Scientist: The target is the YjeF N-terminal domain of the bifunctional NAD(P)H-hydrate repair enzyme Nnr from Gloeobacter violaceus.

Target sequence: VQQLEAALFAAGMPVEALMEKAGLRLAAAIAADYPAGGYPRVGVLVGPGHNGGDALVVARELWLVGRSVQVFCPRPPIKPLARAHLDYFQSLGGRVHTGAVPEEPGVDLWVDGLFGFGLERPVAEPYAGLMAQVNASGVPVAAVDLPSGLSSETGEALGGLAVRAARTYCLGLWKRGLWQDAALDWLGVPVRLEIGFSEAQVR

Starting minibinder: MKKIEFVPASEFEGLSHREFLALIRSRFDVEDSDPRIGLFPDEPDKDYLVVRTKSGNIVLIDPTGLFTTR

Folding the sequences together gives this model.
């Protein structure tokens, strides 16, 4: 999957375009699965990379249709594209929290944008503590691409800690880890979002 | 020689992800030491789940309709 994304960008697909496409589909799916009537207050967890960028597009889109949305970005700075989305979300009046998440954050649905595919090591602080807090909250989690902390190859929780998702929204190709027994307790219901890879690119 | 078997998604209709994986492991005697069930990239018309059995056979499962694709 990392090699496929690298090849896609080398062939000229703009990162901005792919993130927007993925984020729009993700926002639509999450809104359909978690409507405002049952899940009025959304908390979006933003990590340092493109997984956080995808989640910020979700935050933007839910905010624009009138949902209550808060962004939790524990450690700035983040990659420039994700930073641009964060800044734009704030410009629309969206609330962004840096540092520690309050014990009672007022959230009915978490969107997990901390880490996606390509994670090779256990998640470090401050993200590990946040993930543990999210798991203990009893609030359902919509995971972007993969539950944060899960290996995309083996489905194992690296270091024994991953986010426990109610639904996992896999972007594009199924990751091999999603089909492994080790992943079953973390994934919830897997949903594949089509983002338009060609067959040549999948090879 | 390895045998290749195709299984349509209709045989797994209505199963949860957990039920599907349990059925696959019971039905096909899946190789326990290989944690990977994956895509078969040499089949350009479909993404297949690839199951390797302990006897060395290959089972290709069409996942169309098993999970929501949007």
């Amino acid at each position: 999957v990392q090699q496929l994304e690298a090849a896609l960008f080398a062939a000229g697909m703009p990162v901005e375009a792919l993130m927007e496409k993925a984020g729009l589909r993700l926002a639509a799916a999450i809104a359909a699965d978690y409507p405002a009537g049952g899940y009025p207050r959304v908390g979006v967890l933003v990590g340092p990379g493109h997984n956080g960028g995808d989640a910020l597009v979700v935050a933007r889109e839910l905010w624009l249709v009138g949902r209550s949305v808060q962004v939790f970005c524990p450690r700035p700075p983040i990659k420039p594209l994700a930073r641009a989305h964060l800044d734009y979300f704030q410009s629309l009046g969206g609330r962004v929290h840096t540092g520690a998440v309050p014990e009672e954050p007022g959230v009915d649905l978490w969107v997990d944008g901390l880490f996606g595919f390509g994670l090779e090591r256990p998640v470090a602080e401050p993200y590990a503590g946040l993930m543990a807090q999210v798991n203990a909250s009893g609030v359902p989690v919509a995971a972007v691409d993969l539950p944060s902390g899960l290996s995309s190859e083996t489905g194992e929780a690296l270091g024994g800690l991953a986010v426990r998702a109610a639904r996992t929204y896999c972007l594009g190709l199924w990751k091999r880890g999603l089909w492994q027994d080790a992943a079953l307790d973390w994934l919830g219901v897997p949903v594949r979002l089509e983002i338009g890879f060609s067959e040549a690119q999948v090879r | 020689m390895k045998k290749i078997e195709f299984v349509p998604a209709s045989e797994f209709e209505g199963l949860s992800h957990r039920e599907f994986l349990a059925l696959i492991r019971s039905r096909f005697d899946v190789e326990d030491s290989d944690p990977r069930i994956g895509l078969f990239p040499d089949e350009p018309d479909k993404d297949y789940l690839v199951v390797r059995t302990k006897s060395g056979n290959i089972v290709l499962i069409d996942p169309t309709g098993l999970f929501t694709t949007r």

Every structure and outcome here is computed, not measured.

If we swap in Arg18Asn + Phe67Tyr, in the binder's first helix and a loop, does it hold the target any differently?

Colleague: The start has no reliable pose, so the old contacts are unknown. But yes, it is predicted to lose hold. The start remains the current lead.

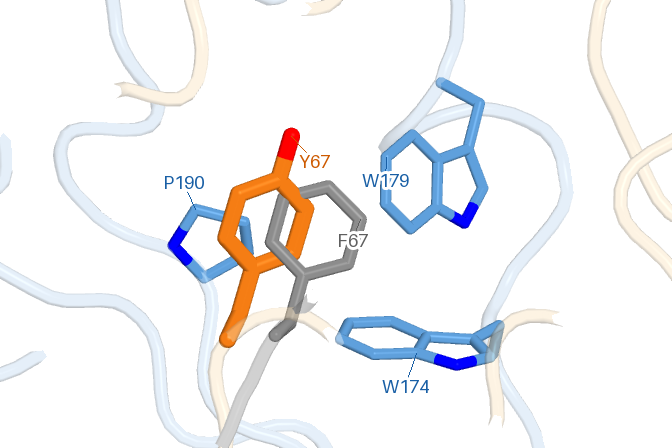
Binder Phe67Tyr with target Trp174, Trp179 and Pro190, showing the old side chain in gray, the new in orange and target residues in blue. Throughout, dashed lines are the polar contacts of just the one model drawn; only those that persist from model to model count as bonds in the text.

Scientist: Up, down or flat: how does His17Trp + Leu21Phe, both in the first helix, affect binding?

Colleague: Flat, by prediction. The pose is uncertain with or without these larger aromatics, and neither is kept.

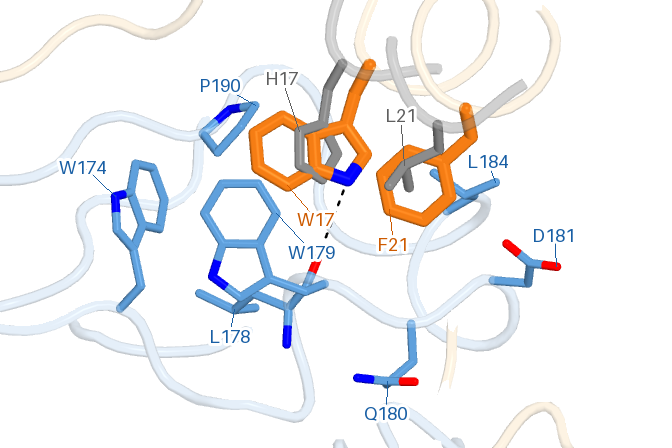
Binder His17Trp + Leu21Phe with target Trp174, Leu178, Trp179 and Leu184.

Scientist: Would you keep or drop Arg18Met + Asp42Glu, a helix mutation paired with a loop mutation?

Colleague: Drop it; predicted binding suffers. Both designs that remove the charge of binder Arg18 fare worse, though neither isolates it or gives a trustworthy pose.

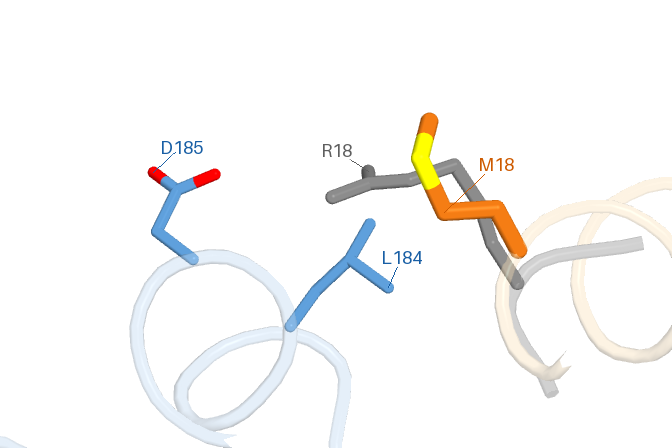
Binder Arg18Met with target Leu184 and Asp185.

Scientist: Relative to the current lead, is Leu39Tyr + Pro44Asn, both at loop positions, tighter or looser?

Colleague: Probably looser, as modelled, so the start stays. Removing proline can make a loop floppier, but there are no dependable contacts to explain the result.

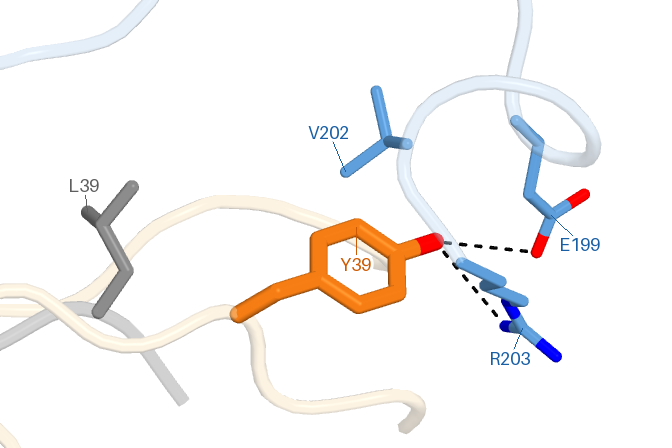
Binder Leu39Tyr with target Glu199, Val202 and Arg203, the old binder overlaid on the new pose.

Scientist: So if I introduce Leu21Ile + Leu39Pro, branching a helix side chain closer to the backbone and constraining a loop, does binding go down?

Colleague: No, it is expected to hold steady. The binder's placement is still unresolved, and we stay with the start.

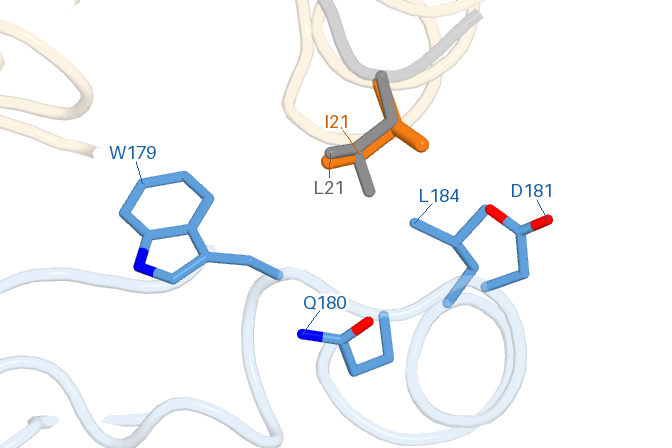
Binder Leu21Ile with target Trp179, Gln180, Asp181 and Leu184.

Scientist: Arg25Asn + Arg70Trp removes positive charges from the binder's first helix and C-terminus. Does its hold change?

Colleague: Yes, the predicted hold weakens, so neither is kept. Charge may matter, but without a credible pose I cannot blame either mutation.

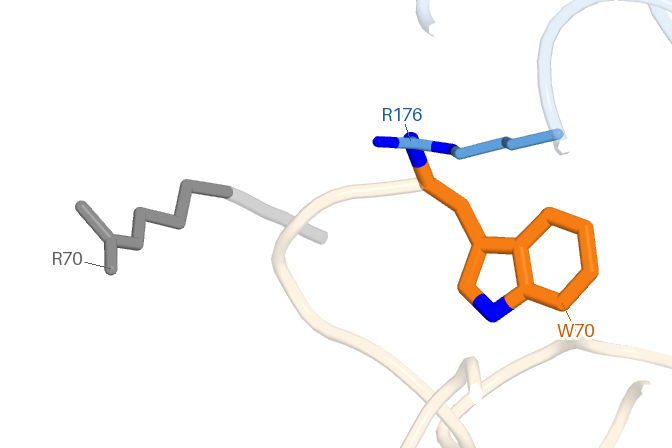
Binder Arg70Trp with target Arg176, the old binder overlaid on the new pose.

Scientist: Pro63Ile + Thr69Ile changes two loop residues with no established contacts. Up, down or flat?

Colleague: Far up in the prediction, making this the current lead. A defined pose emerges, with binder Ile63 against target Trp179. Binder Ile69 rests on target Val191 and Leu193, while its backbone hydrogen-bonds to that of target Arg192 and Glu194. Added hydrophobic contact or release of proline's constraint could help the tail settle, but the mutations share the credit.

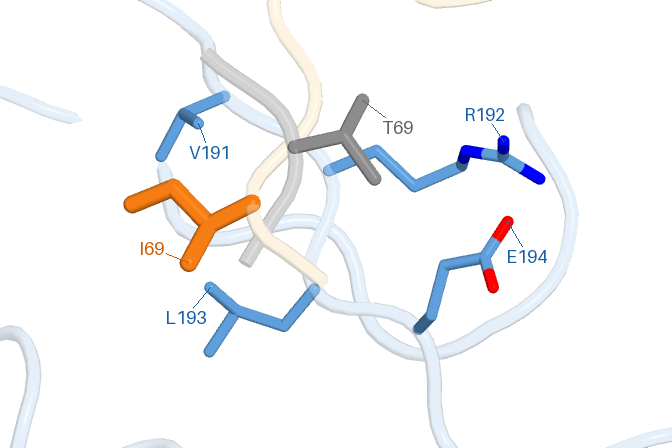
Binder Thr69Ile with target Val191, Arg192, Leu193 and Glu194.

Scientist: Keep or drop Ser33Ile + Arg36Ala? In the binder's second strand, Ser33 has no lasting target contact, and Arg36 lies near target Arg176.

Colleague: Keep it as the current lead; computed binding improves greatly. Binder Ile33 hydrogen-bonds through its backbone to target Gln180, and Ala36 grazes target Glu199. Binder Asp32 gains a salt bridge to target Arg176, and binder Pro35 settles against target Trp174 and Arg176, although the tail loses packing against target Glu194. Relieving repulsion between the arginines plausibly lets the strand dock, but that mutation is not tested alone.

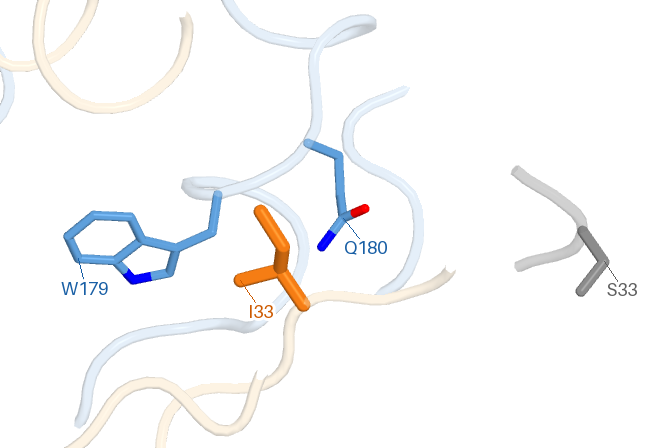
Binder Ser33Ile with target Trp179 and Gln180, the old binder overlaid on the new pose.

Scientist: Is Leu23Arg + Asp47Glu tighter or looser? Binder Leu23, in the helix, has no regular target partner, while Asp47, in the third strand, forms a salt bridge with target Arg192.

Colleague: Tighter, by prediction, and it becomes the current lead. Binder Glu47 keeps the bridge and adds a hydrogen bond to target Trp174. Binder Ile37 gains packing on that tryptophan and a backbone hydrogen bond with target Glu199. Glutamate's longer reach may help, though Arg23 could contribute without engaging the target.

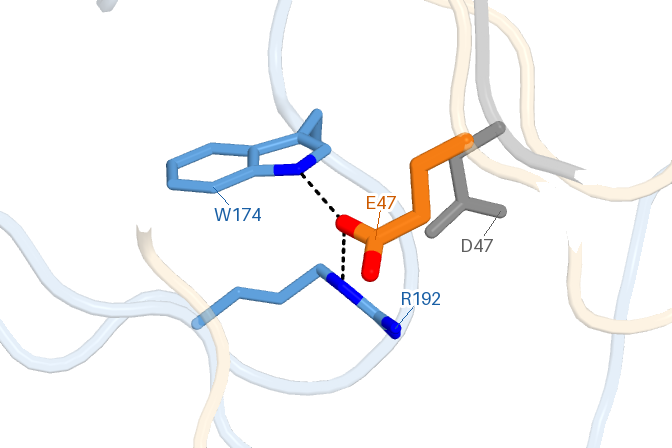
Binder Asp47Glu with target Trp174 and Arg192.

Scientist: If I introduce Phe20Lys + Ile33His, does binding go down? Binder Phe20 leans from the helix onto target Trp179, and Ile33 has that backbone bond to target Gln180.

Colleague: Yes, predicted binding drops steeply, so the current lead stands. Binder Lys20 makes no stable contact, His33 only brushes target Gln180, and the pose shifts. Binder Asp34 replaces Asp32 opposite target Arg176, and binder Pro35 leaves target Trp174. A charge at a hydrophobic position may be disruptive, but either mutation could be responsible.

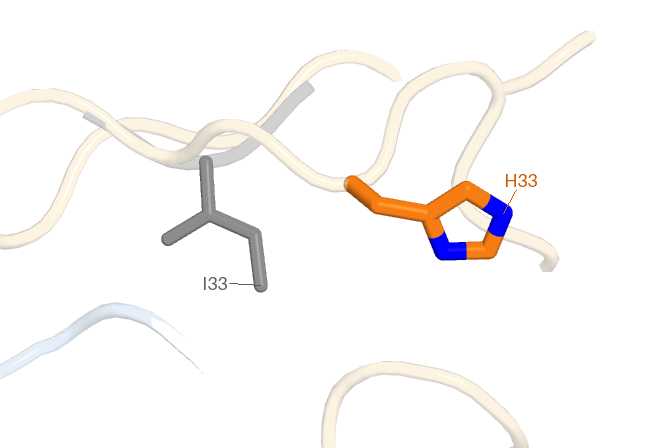
Binder Ile33His, the old binder overlaid on the new pose, with no target residue near enough to draw.

Scientist: Does Arg18Ile alone change the hold? Binder Arg18 packs against target Leu184, hydrogen-bonds to its backbone and forms a salt bridge with target Asp185.

Colleague: Yes, the modelled hold slips slightly, so arginine stays. Isoleucine preserves the packing but loses both polar interactions, which likely accounts for the cost and fits the earlier asparagine and methionine designs.

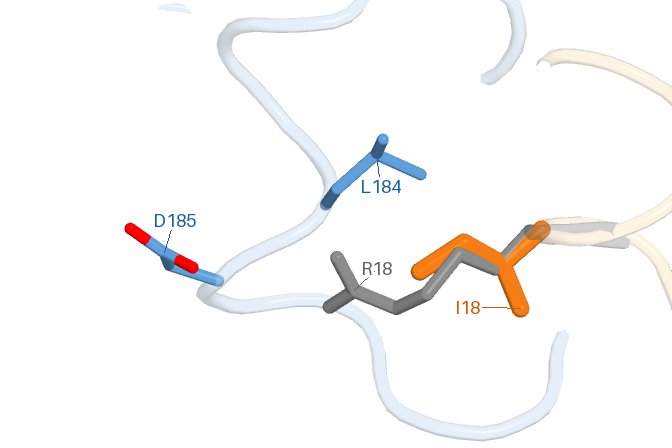
Binder Arg18Ile with target Leu184 and Asp185.

Scientist: Up, down or flat for Phe20Leu, replacing the ring that rests on target Trp179?

Colleague: Slightly up, as computed, and this becomes the current lead. Binder Leu20 only skims that tryptophan, while binder Asp34 gains packing against target Arg176. A smaller side chain that stays hydrophobic may let its neighbours seat better.

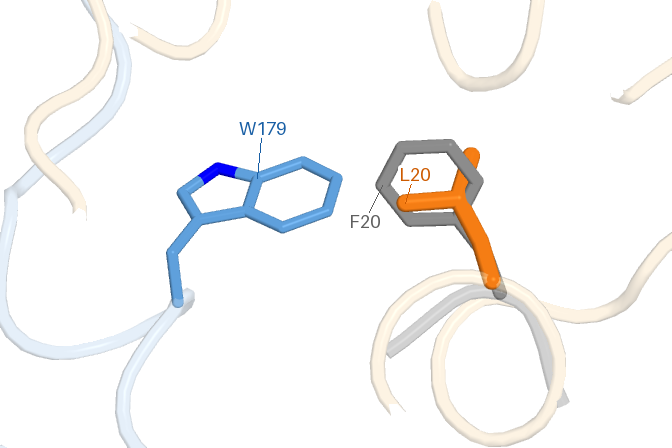
Binder Phe20Leu with target Trp179.

Scientist: Keep or drop Pro41Glu + Ile69Thr? Binder Pro41 sits in a loop without a persistent target contact. Ile69 touches target Val191 and Leu193 and pairs with the target's backbone.

Colleague: Either way; predicted binding hardly shifts, so the current lead stays. Binder Glu41 finds no partner, and Thr69 loses the packing but retains the backbone bonds. This hints that Pro63Ile mattered more in the earlier pair, though the surrounding sequence now differs.

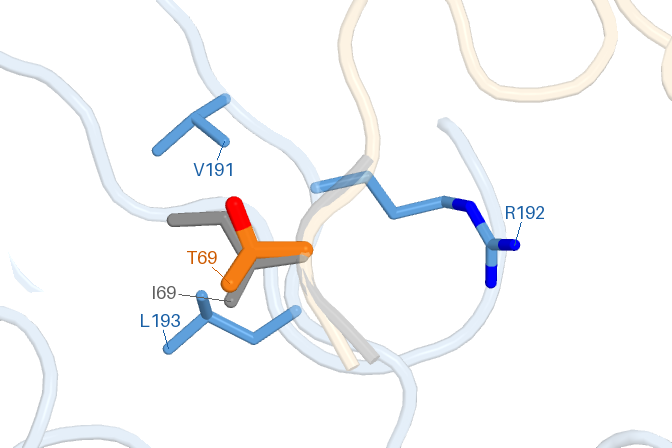
Binder Ile69Thr with target Val191, Arg192 and Leu193.

Scientist: Is Thr68Tyr tighter or looser? In the binder's tail, Thr68 packs against and hydrogen-bonds to target Arg192.

Colleague: Looser, by prediction, so threonine stays. Tyrosine touches target Arg192 and Glu194 and moves the hydrogen bond to the latter. Meanwhile, binder Ile37 loses its contacts with target Trp174, Arg192 and Glu199. The bulky ring seems to disturb that cluster, and new backbone bonds to target Arg203 apparently do not compensate.

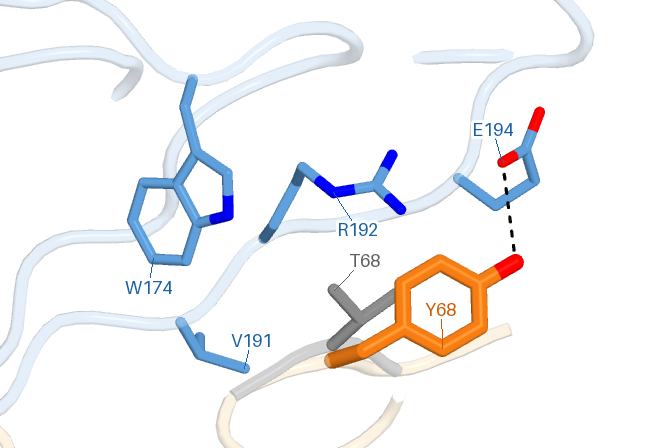
Binder Thr68Tyr with target Trp174, Val191, Arg192 and Glu194.

Scientist: If I introduce Ile69Val, trimming the side chain against target Val191 and Leu193, does binding go down?

Colleague: No, it is predicted to hold steady, and the current lead is unchanged. Valine keeps the backbone bonds and the contact with target Leu193, suggesting that reaching target Val191 adds little.

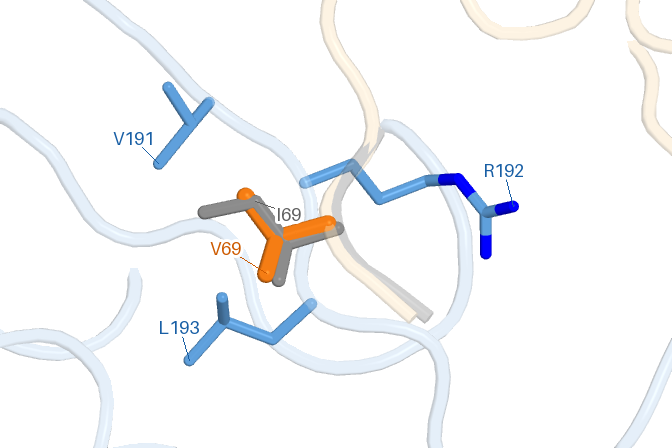
Binder Ile69Val with target Val191, Arg192 and Leu193.

Scientist: Which design ranks best overall?

Colleague: The one carrying Phe20Leu + Leu23Arg + Ser33Ile + Arg36Ala + Asp47Glu + Pro63Ile + Thr69Ile. It has a confidently modelled interface and is predicted to bind far better than the start.

Its sequence: MKKIEFVPASEFEGLSHRELLARIRSRFDVEDIDPAIGLFPDEPDKEYLVVRTKSGNIVLIDITGLFTIR

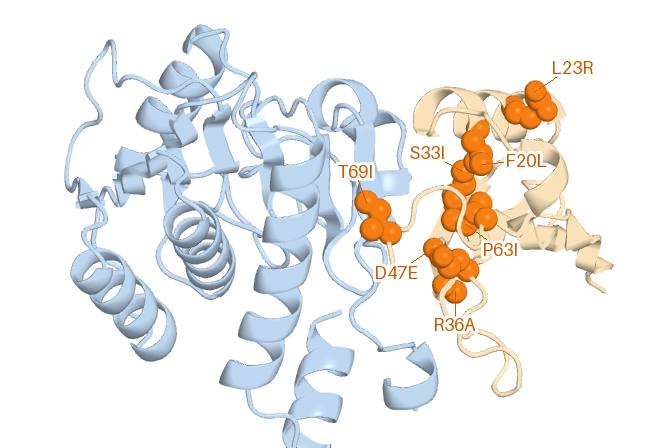
The whole final complex, with the target pale blue, the binder pale orange and side chains that differ from the start as orange spheres.

Scientist: What does this target want from a binder?

Colleague: The predictions favor hydrophobic cover for target Trp174 and Trp179, supplied by binder Leu21, Pro35, Ile37, Leu49, Ile63 and Phe67, with leucine slightly preferred to phenylalanine at position 20. Around that patch, they favor complementary charges: binder Asp32 and Glu47 opposite target Arg176 and Arg192, and binder Arg18 and Arg25 opposite target Asp185 and Asp181.

The binder's tail pairs its backbone with target Arg192 and Glu194. Position 69 accepts isoleucine, valine or apparently threonine, while position 68 prefers small, hydrogen-bonding threonine to bulky tyrosine. On the weaker evidence of paired mutations, the predictions also favor avoiding a positive charge at binder position 36, beside target Arg176, and the combination of Lys20 and His33 in the binder.